User: The target is an RNA polymerase sigma factor of the sigma-70 family, from Bacillota.

Target sequence: MYDFNHESELERMYEDYFSKIYNYIFCRLLHKEQTEEIVGEIFLKVISHLNSYESGKASFNTWIFTIARNVLIDFYRKNRTVTSIDDEAFPEQALTVDFDEQCRLIENDDWRELYKALSSLNERQRDVIALKYYESFNNREIARITGINESTVSTLCVRAIKKMRALINVS

Starting minibinder: MTKIEYYLAVFIIQGAFYFALKYTKKKAEETGSEEDKQAYKNVAKEFYEVTKEKVAIYEEMMK

Computed backbone of the complex, before any changes:
Amino acid sequence: MYDFNHESELERMYEDYFSKIYNYIFCRLLHKEQTEEIVGEIFLKVISHLNSYESGKASFNTWIFTIARNVLIDFYRKNRTVTSIDDEAFPEQALTVDFDEQCRLIENDDWRELYKALSSLNERQRDVIALKYYESFNNREIARITGINESTVSTLCVRAIKKMRALINVS
Amino acid sequence: MTKIEYYLAVFIIQGAFYFALKYTKKKAEETGSEEDKQAYKNVAKEFYEVTKEKVAIYEEMMK
């Protein structure tokens, strides 16, 4: 039996978050096919856990991005690369991605320039940049989502913006 | 991998529904016709039913 409230909430959630989650994951992975795989898993987990969301503990926005990040961490743990075969290091270490190959898949010149700037950052920098400037989280919210100290979030953002600005201005 | 292929298929289905929901909702708002409003409701119903089915499969895979 349909519950029109649940149907409306699910439809609204997809309209509000599909592009946001995709953009966040793509900014983290810089790999189209892996992004598509992870986004699919994220939404299955979100929907599976909708009834466990507690508005008093976190905003839905914070909650859904926490789930997204946790799925991404699990992906890093499961996806070994030749450069990380002996490494038990954690999700924030770089996975090997052929950035030139992935960049060539992007047809728009402006998006290719953005891609190149993002690929110059380390994964922690990309994480905080994506959350702050693409998804409009403040530093406190980013710290809650990532577990990174708020002052460290601020430092990562400053360094990331400085690096990206230098690359973009050279054009 | 069967699990990876399943998640990729889920992504494709979710993307198609996302765009279909946006298109049918916009058209219903633009025309105001009962036919276009019903088309939007039908897409939303199918999305809900398919999503529930995929969640059930996902939960079974996680056991």

Expert: All structures and effects discussed here are model-based predictions, untested by experiment.

User: Does the binder substitution L8K compromise binding relative to the starting design?

Expert: No, it's predicted to be a large improvement. The starting design has no reliable placement on the target, whereas K8, in the binder's first helix, forms a salt bridge with target E33 and rests against E37. A positive charge plausibly suits this acidic patch better than leucine does. This variant becomes the template, the best design so far, on which further substitutions are made.

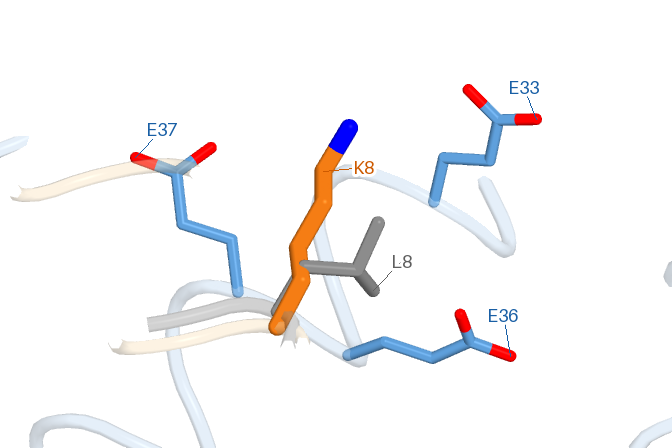
L8K beside target E33, E36 and E37, with the old side chain gray, the new one orange and target residues blue. Here and below, any dashes link polar atoms that lie close in one sampled model; a bond that most other predictions lack is treated as absent in the text.

User: I'm curious whether Y48H leaves the target bound more firmly than the template does.

Expert: No, far less firmly in the predictions. In the binder's second helix, Y48 hydrogen-bonds to the backbone of target N5 and lies against N5, H6, E7 and L10. With histidine, no dependable binding mode emerges, perhaps because the shorter side chain lacks the reach. Y48 stays.

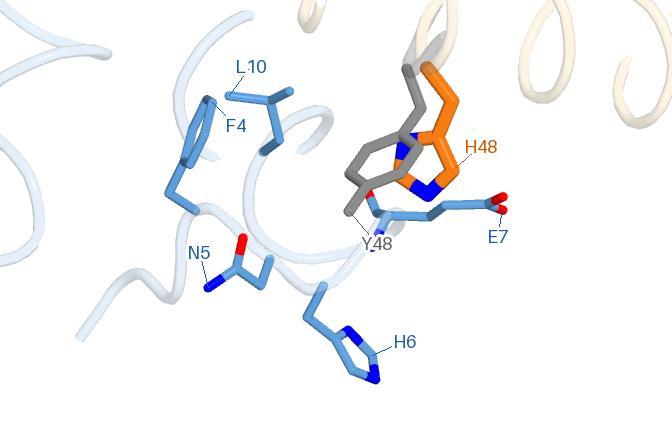
Y48H laid onto the template's pose, with target F4, N5, H6, E7 and L10.

User: Is the Y58I variant expected to keep, gain or lose binding?

Expert: It is likely to lose a great deal. Y58, late in the second helix, covers target L44, K45 and S48, and the isoleucine variant cannot be placed with confidence. A broad ring may span this surface in a way a compact, branched side chain cannot. The template keeps Y58.

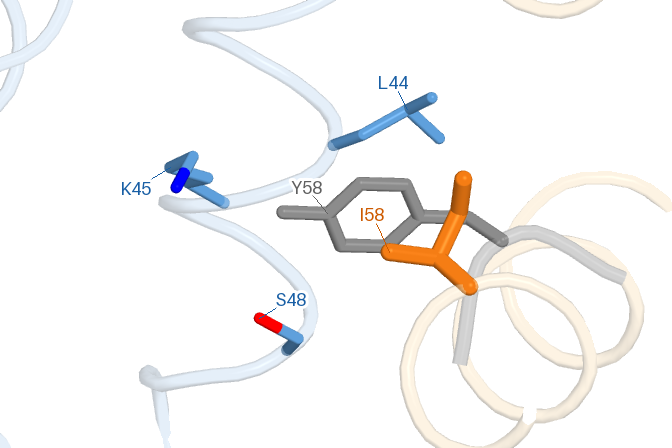
Y58I with target L44, K45 and S48.

User: Would the K52G variant bind better or worse than the template?

Expert: Far worse, by prediction, so it is dropped. K52 in the second helix leans on target F4 and hydrogen-bonds to N5. Glycine removes that side chain and may also loosen the helix, either of which could explain why the binder's placement becomes uncertain.

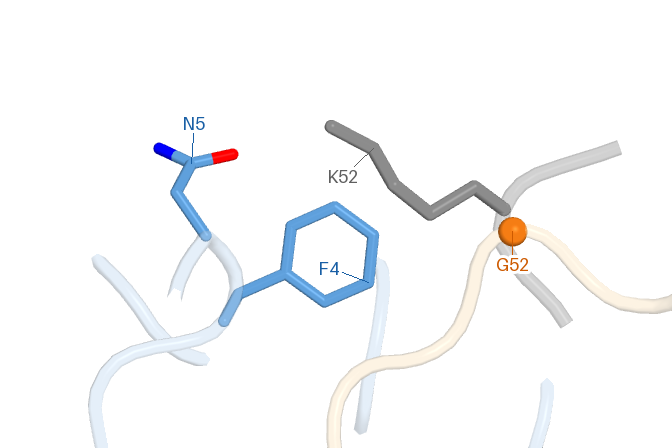
K52G laid onto the template's pose, near target F4 and N5.

User: What is the expected binding outcome of K25T?

Expert: Probably diminished binding. The salt bridge from first-helix K25 to target E15 becomes a hydrogen bond. Binder Y18 and L21 gain contact with target E15, and binder A44 replaces Y40 in packing against target E11, while binder Y48 loses its backbone hydrogen bond. The additions apparently do not offset the losses, and K25 stays.

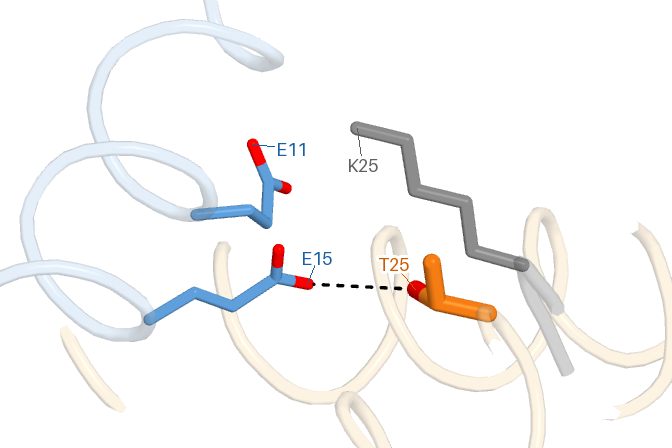
K25T with target E11 and E15.

User: In terms of binding, is K22H an improvement or a regression?

Expert: A large predicted regression, with no convincing bound arrangement. K22, in the first helix, has no consistent target partner in this template, so its contacts don't explain the result. Its positive charge may matter near an acidic surface. The lysine is retained.

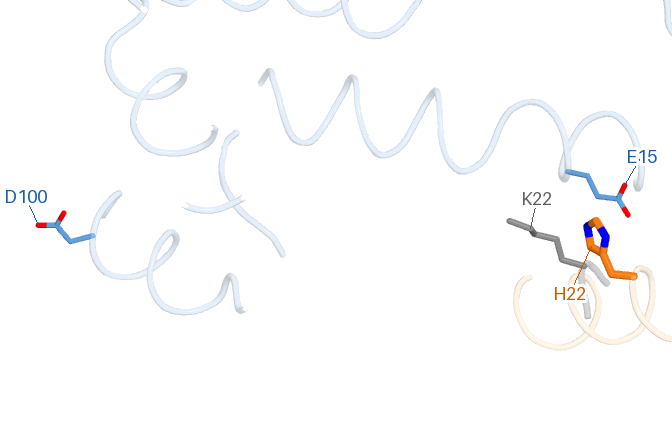
K22H with target E15 and D100.

User: Does Y18K compromise binding relative to the template?

Expert: Yes, severely, according to the model. The binder's first-helix Y18 sits against target Y14, F18 and S19, and with lysine the complex is no longer well defined. This partly aromatic patch seems to need a ring more than another positive charge, so Y18 remains.

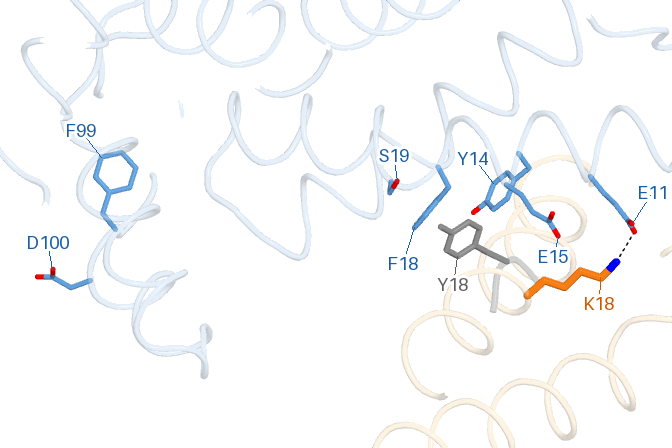
Y18K amid target residues including Y14, F18 and S19.

User: I'm curious whether V55A leaves the target bound more firmly.

Expert: No, it is modelled as much less firmly bound. V55 in the second helix nestles against target F4, I47 and S48. Alanine probably leaves this largely nonpolar spot underfilled, and the variant has no trustworthy placement. V55 is kept.

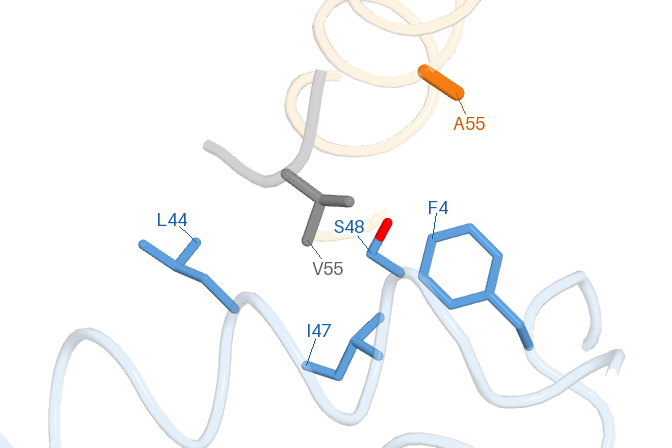
V55A laid onto the template's pose, with target F4, L44, I47 and S48.

User: Should I expect the K52E variant to keep, gain or lose binding?

Expert: Expect a large loss. Binder K52 contacts target F4 and N5, while the glutamate variant finds no clear binding mode. A negative charge may be unwelcome on this acidic target, though glycine's similar result suggests that losing the lysine is itself costly. The template is unchanged.

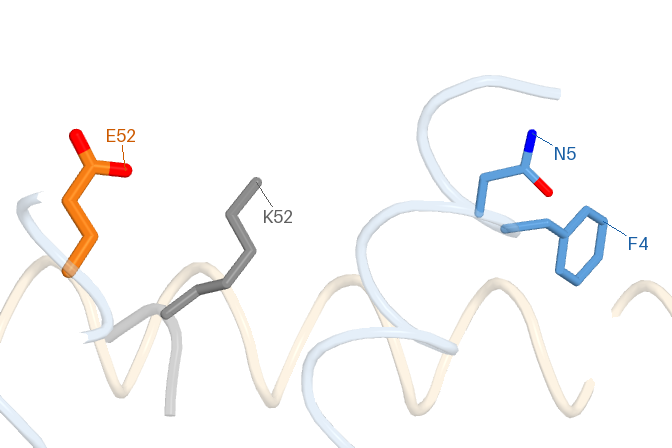
K52E with target F4 and N5.

User: Would the I4S variant bind better or worse than the template?

Expert: Far better, the predictions say. Early in the first helix, I4 simply rests against target E37, whereas serine hydrogen-bonds to it. A small hydroxyl group is plausibly a better neighbor for a carboxylate. Elsewhere, binder Y40 moves its hydrogen bond from target E11 to E15, binder Y18 and A44 meet target E15 and E11 respectively, and binder Y48 loses its backbone hydrogen bond. I4S joins L8K in the template.

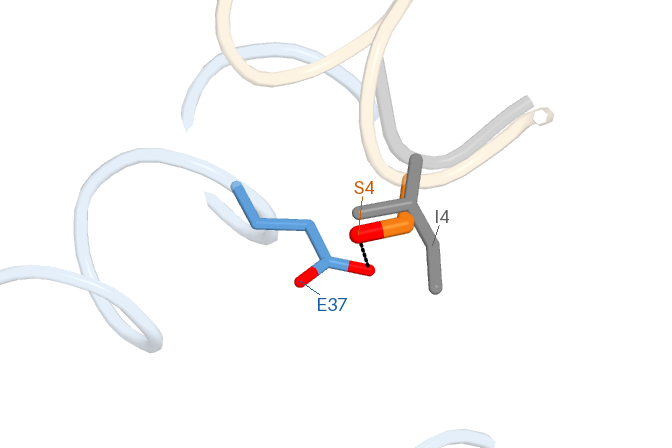
I4S beside target E37.

User: What binding outcome is expected for Y48R?

Expert: Probably unchanged binding. Binder Y48 now touches target E7 and L10. Arginine keeps the E7 contact, gives up L10 and forms salt bridges with target E7 and E11, while binder T51 gains contact with target I47. A long, charged side chain seems to compensate for the lost ring. Without a clear gain, the template keeps Y48.

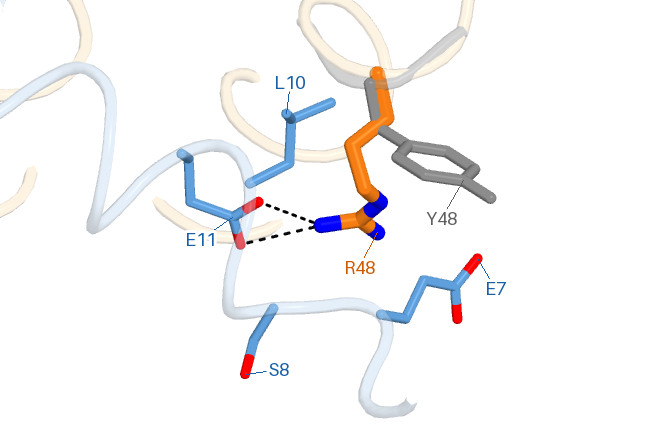
Y48R with target E7, S8, L10 and E11.

User: For binding, is the binder's K45N an improvement or a regression?

Expert: Neither; it is predicted to perform on par. Lysine and asparagine at this second-helix position both only graze target E7, which suggests that little depends on them. Binder T51 again picks up target I47, but the substitution is not carried forward.

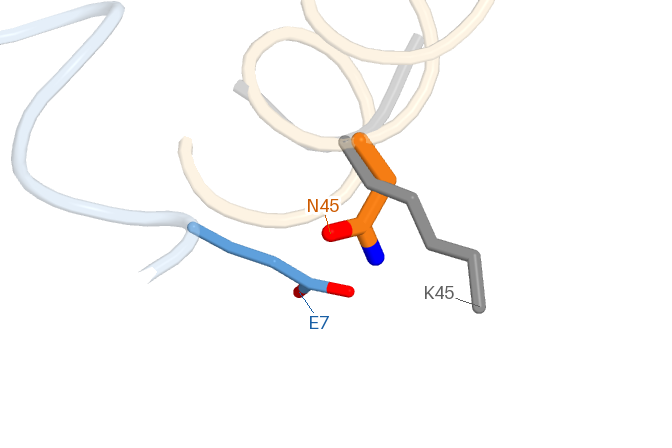
K45N near target E7.

User: Does K8N compromise binding relative to the template?

Expert: Yes, it compromises predicted binding. In this template, binder K8 lies against target E37 without the earlier salt bridge, and asparagine does the same. Elsewhere, binder Y18 loses target Y14 and E15, and binder Y40 switches back to target E11. Since lysine outperforms both leucine and asparagine, attraction to the acidic patch is a reasonable explanation. K8 stays.

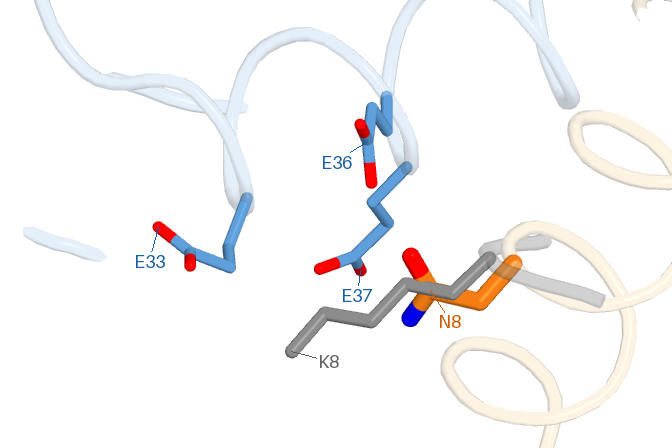
K8N with target E33, E36 and E37.

User: I wonder whether F47V leaves the target bound more firmly.

Expert: No, about as firmly in the model. Second-helix F47 spans target L10, E11 and Y14, while valine reaches only Y14. Nearby adjustments may make up the difference: binder T51 gains a hydrogen bond to target Y14 and contact with I47, and binder Q14 moves its hydrogen bond from target Y14 to the backbone of G40. The template retains F47.

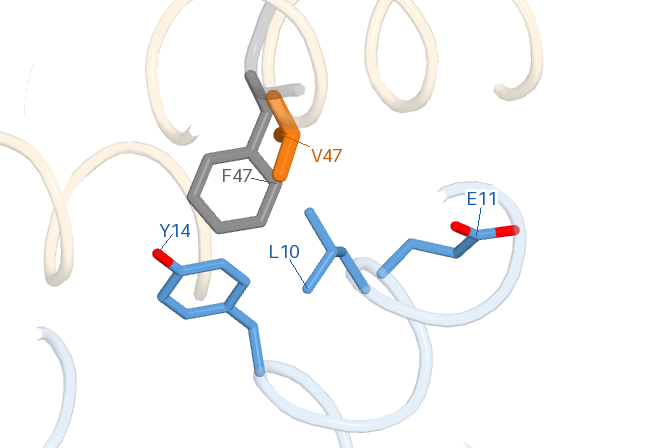
F47V with target L10, E11 and Y14.

User: Is the F11H variant expected to keep, gain or lose binding?

Expert: It is likely to lose binding. First-helix F11 fits among target F18, Y22, E36 and V39. Histidine meets the same residues, so those contacts alone don't explain the loss, although binder Y18, Y40 and A44 shift or lose theirs around target E11 and E15. A smaller, more polar ring may suit this mostly hydrophobic site less well. F11 remains.

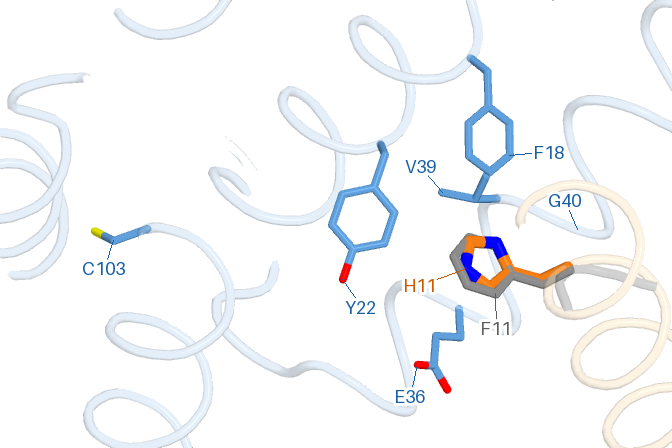
F11H among target residues including F18, Y22, E36 and V39.

User: Would F11N bind better or worse than the template?

Expert: Far worse, as computed, and it is set aside. Where phenylalanine fills the site by target F18, Y22, E36 and V39, asparagine leaves the binder without a reliable position. Together with histidine, this suggests a growing penalty as the side chain becomes smaller and more polar.

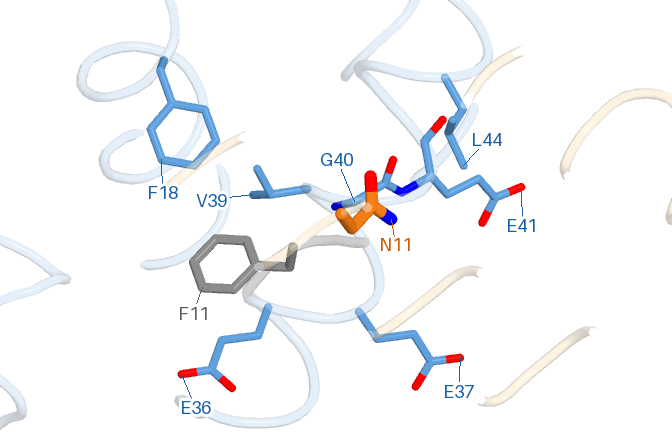
F11N laid onto the template's pose, with target residues including F18, E36, V39 and G40.

User: What is the expected binding outcome of T51M?

Expert: Probably improved binding. Both side chains touch target L10 from the second helix, and the only other change is that binder Y18 loses contact with target E15, so the contacts offer no clear explanation. Methionine may fit the leucine more snugly, and it generally favors helices more than threonine does. T51M enters the template.

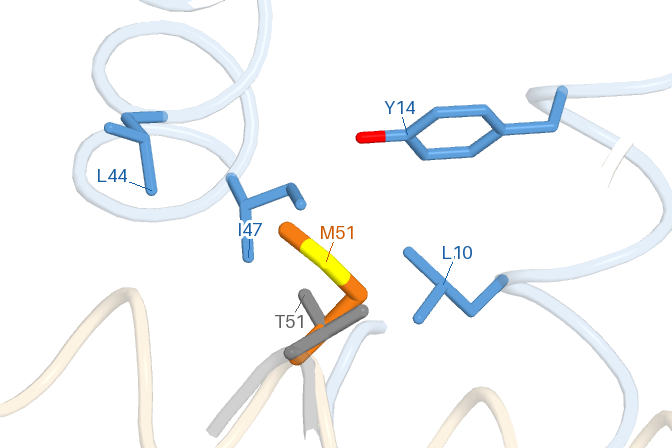
T51M with target L10, Y14, L44 and I47.

User: In terms of binding, is K22I an improvement or a regression?

Expert: A predicted regression. In this template, binder K22 forms a salt bridge with target D100, whereas isoleucine merely brushes target E15. Losing the positive charge is the likely cost, consistent with the histidine result. K22 is kept.

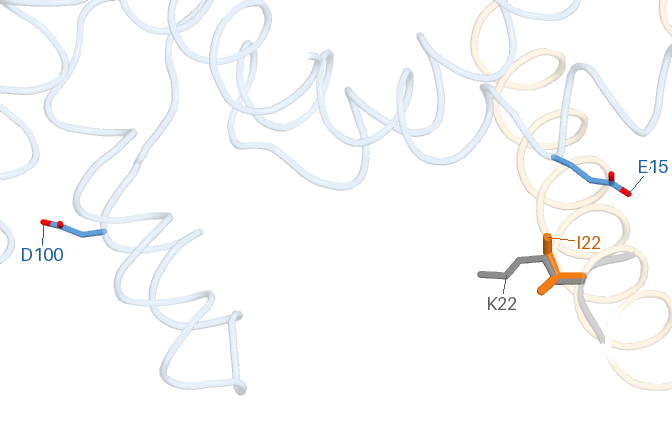
K22I with target E15 and D100.

User: Which design is best overall?

Expert: The variant combining I4S, L8K and T51M, which is predicted to bind far better than the start and has a confidently modelled interface.

Its sequence: MTKSEYYKAVFIIQGAFYFALKYTKKKAEETGSEEDKQAYKNVAKEFYEVMKEKVAIYEEMMK

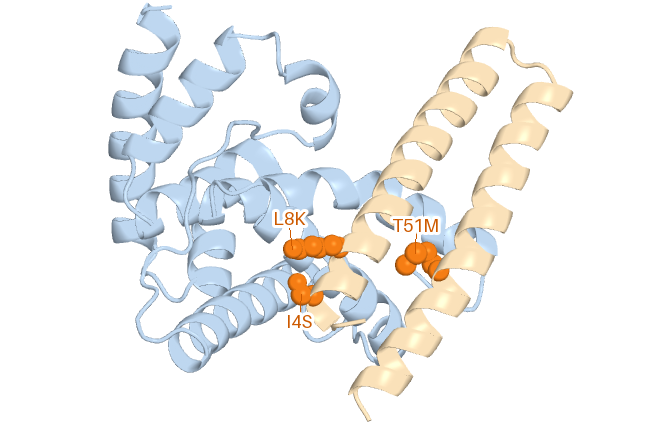
The whole final complex, with the target pale blue, the binder pale orange and the I4S, L8K and T51M side chains as orange spheres.

User: What does this target want from a binder?

Expert: The predictions favor a hydrophobic and aromatic center. On the binder's first helix, that means F11 against target F18, Y22 and V39, and binder Y18 against target Y14, F18 and F99. On the second, binder M51 meets target L10, binder V55 meets target I47 and S48, and binder Y58 covers target L44, K45 and S48.

Around that center, they favor positive or hydrogen-bonding side chains facing acidic residues: binder S4 and K8 by target E37, binder K22 by target D100, and binder K25 by target E15. Binder position 48 accepts tyrosine or arginine, 47 tolerates valine, and 45 tolerates asparagine.

They disfavor smaller or more polar side chains at binder positions 11, 18, 55 and 58, and removing the positive charge at 8, 22 or 25. Histidine at 48 and glycine or glutamate at 52 also fare badly on an earlier template, although K52 makes no steady contact in the final complex.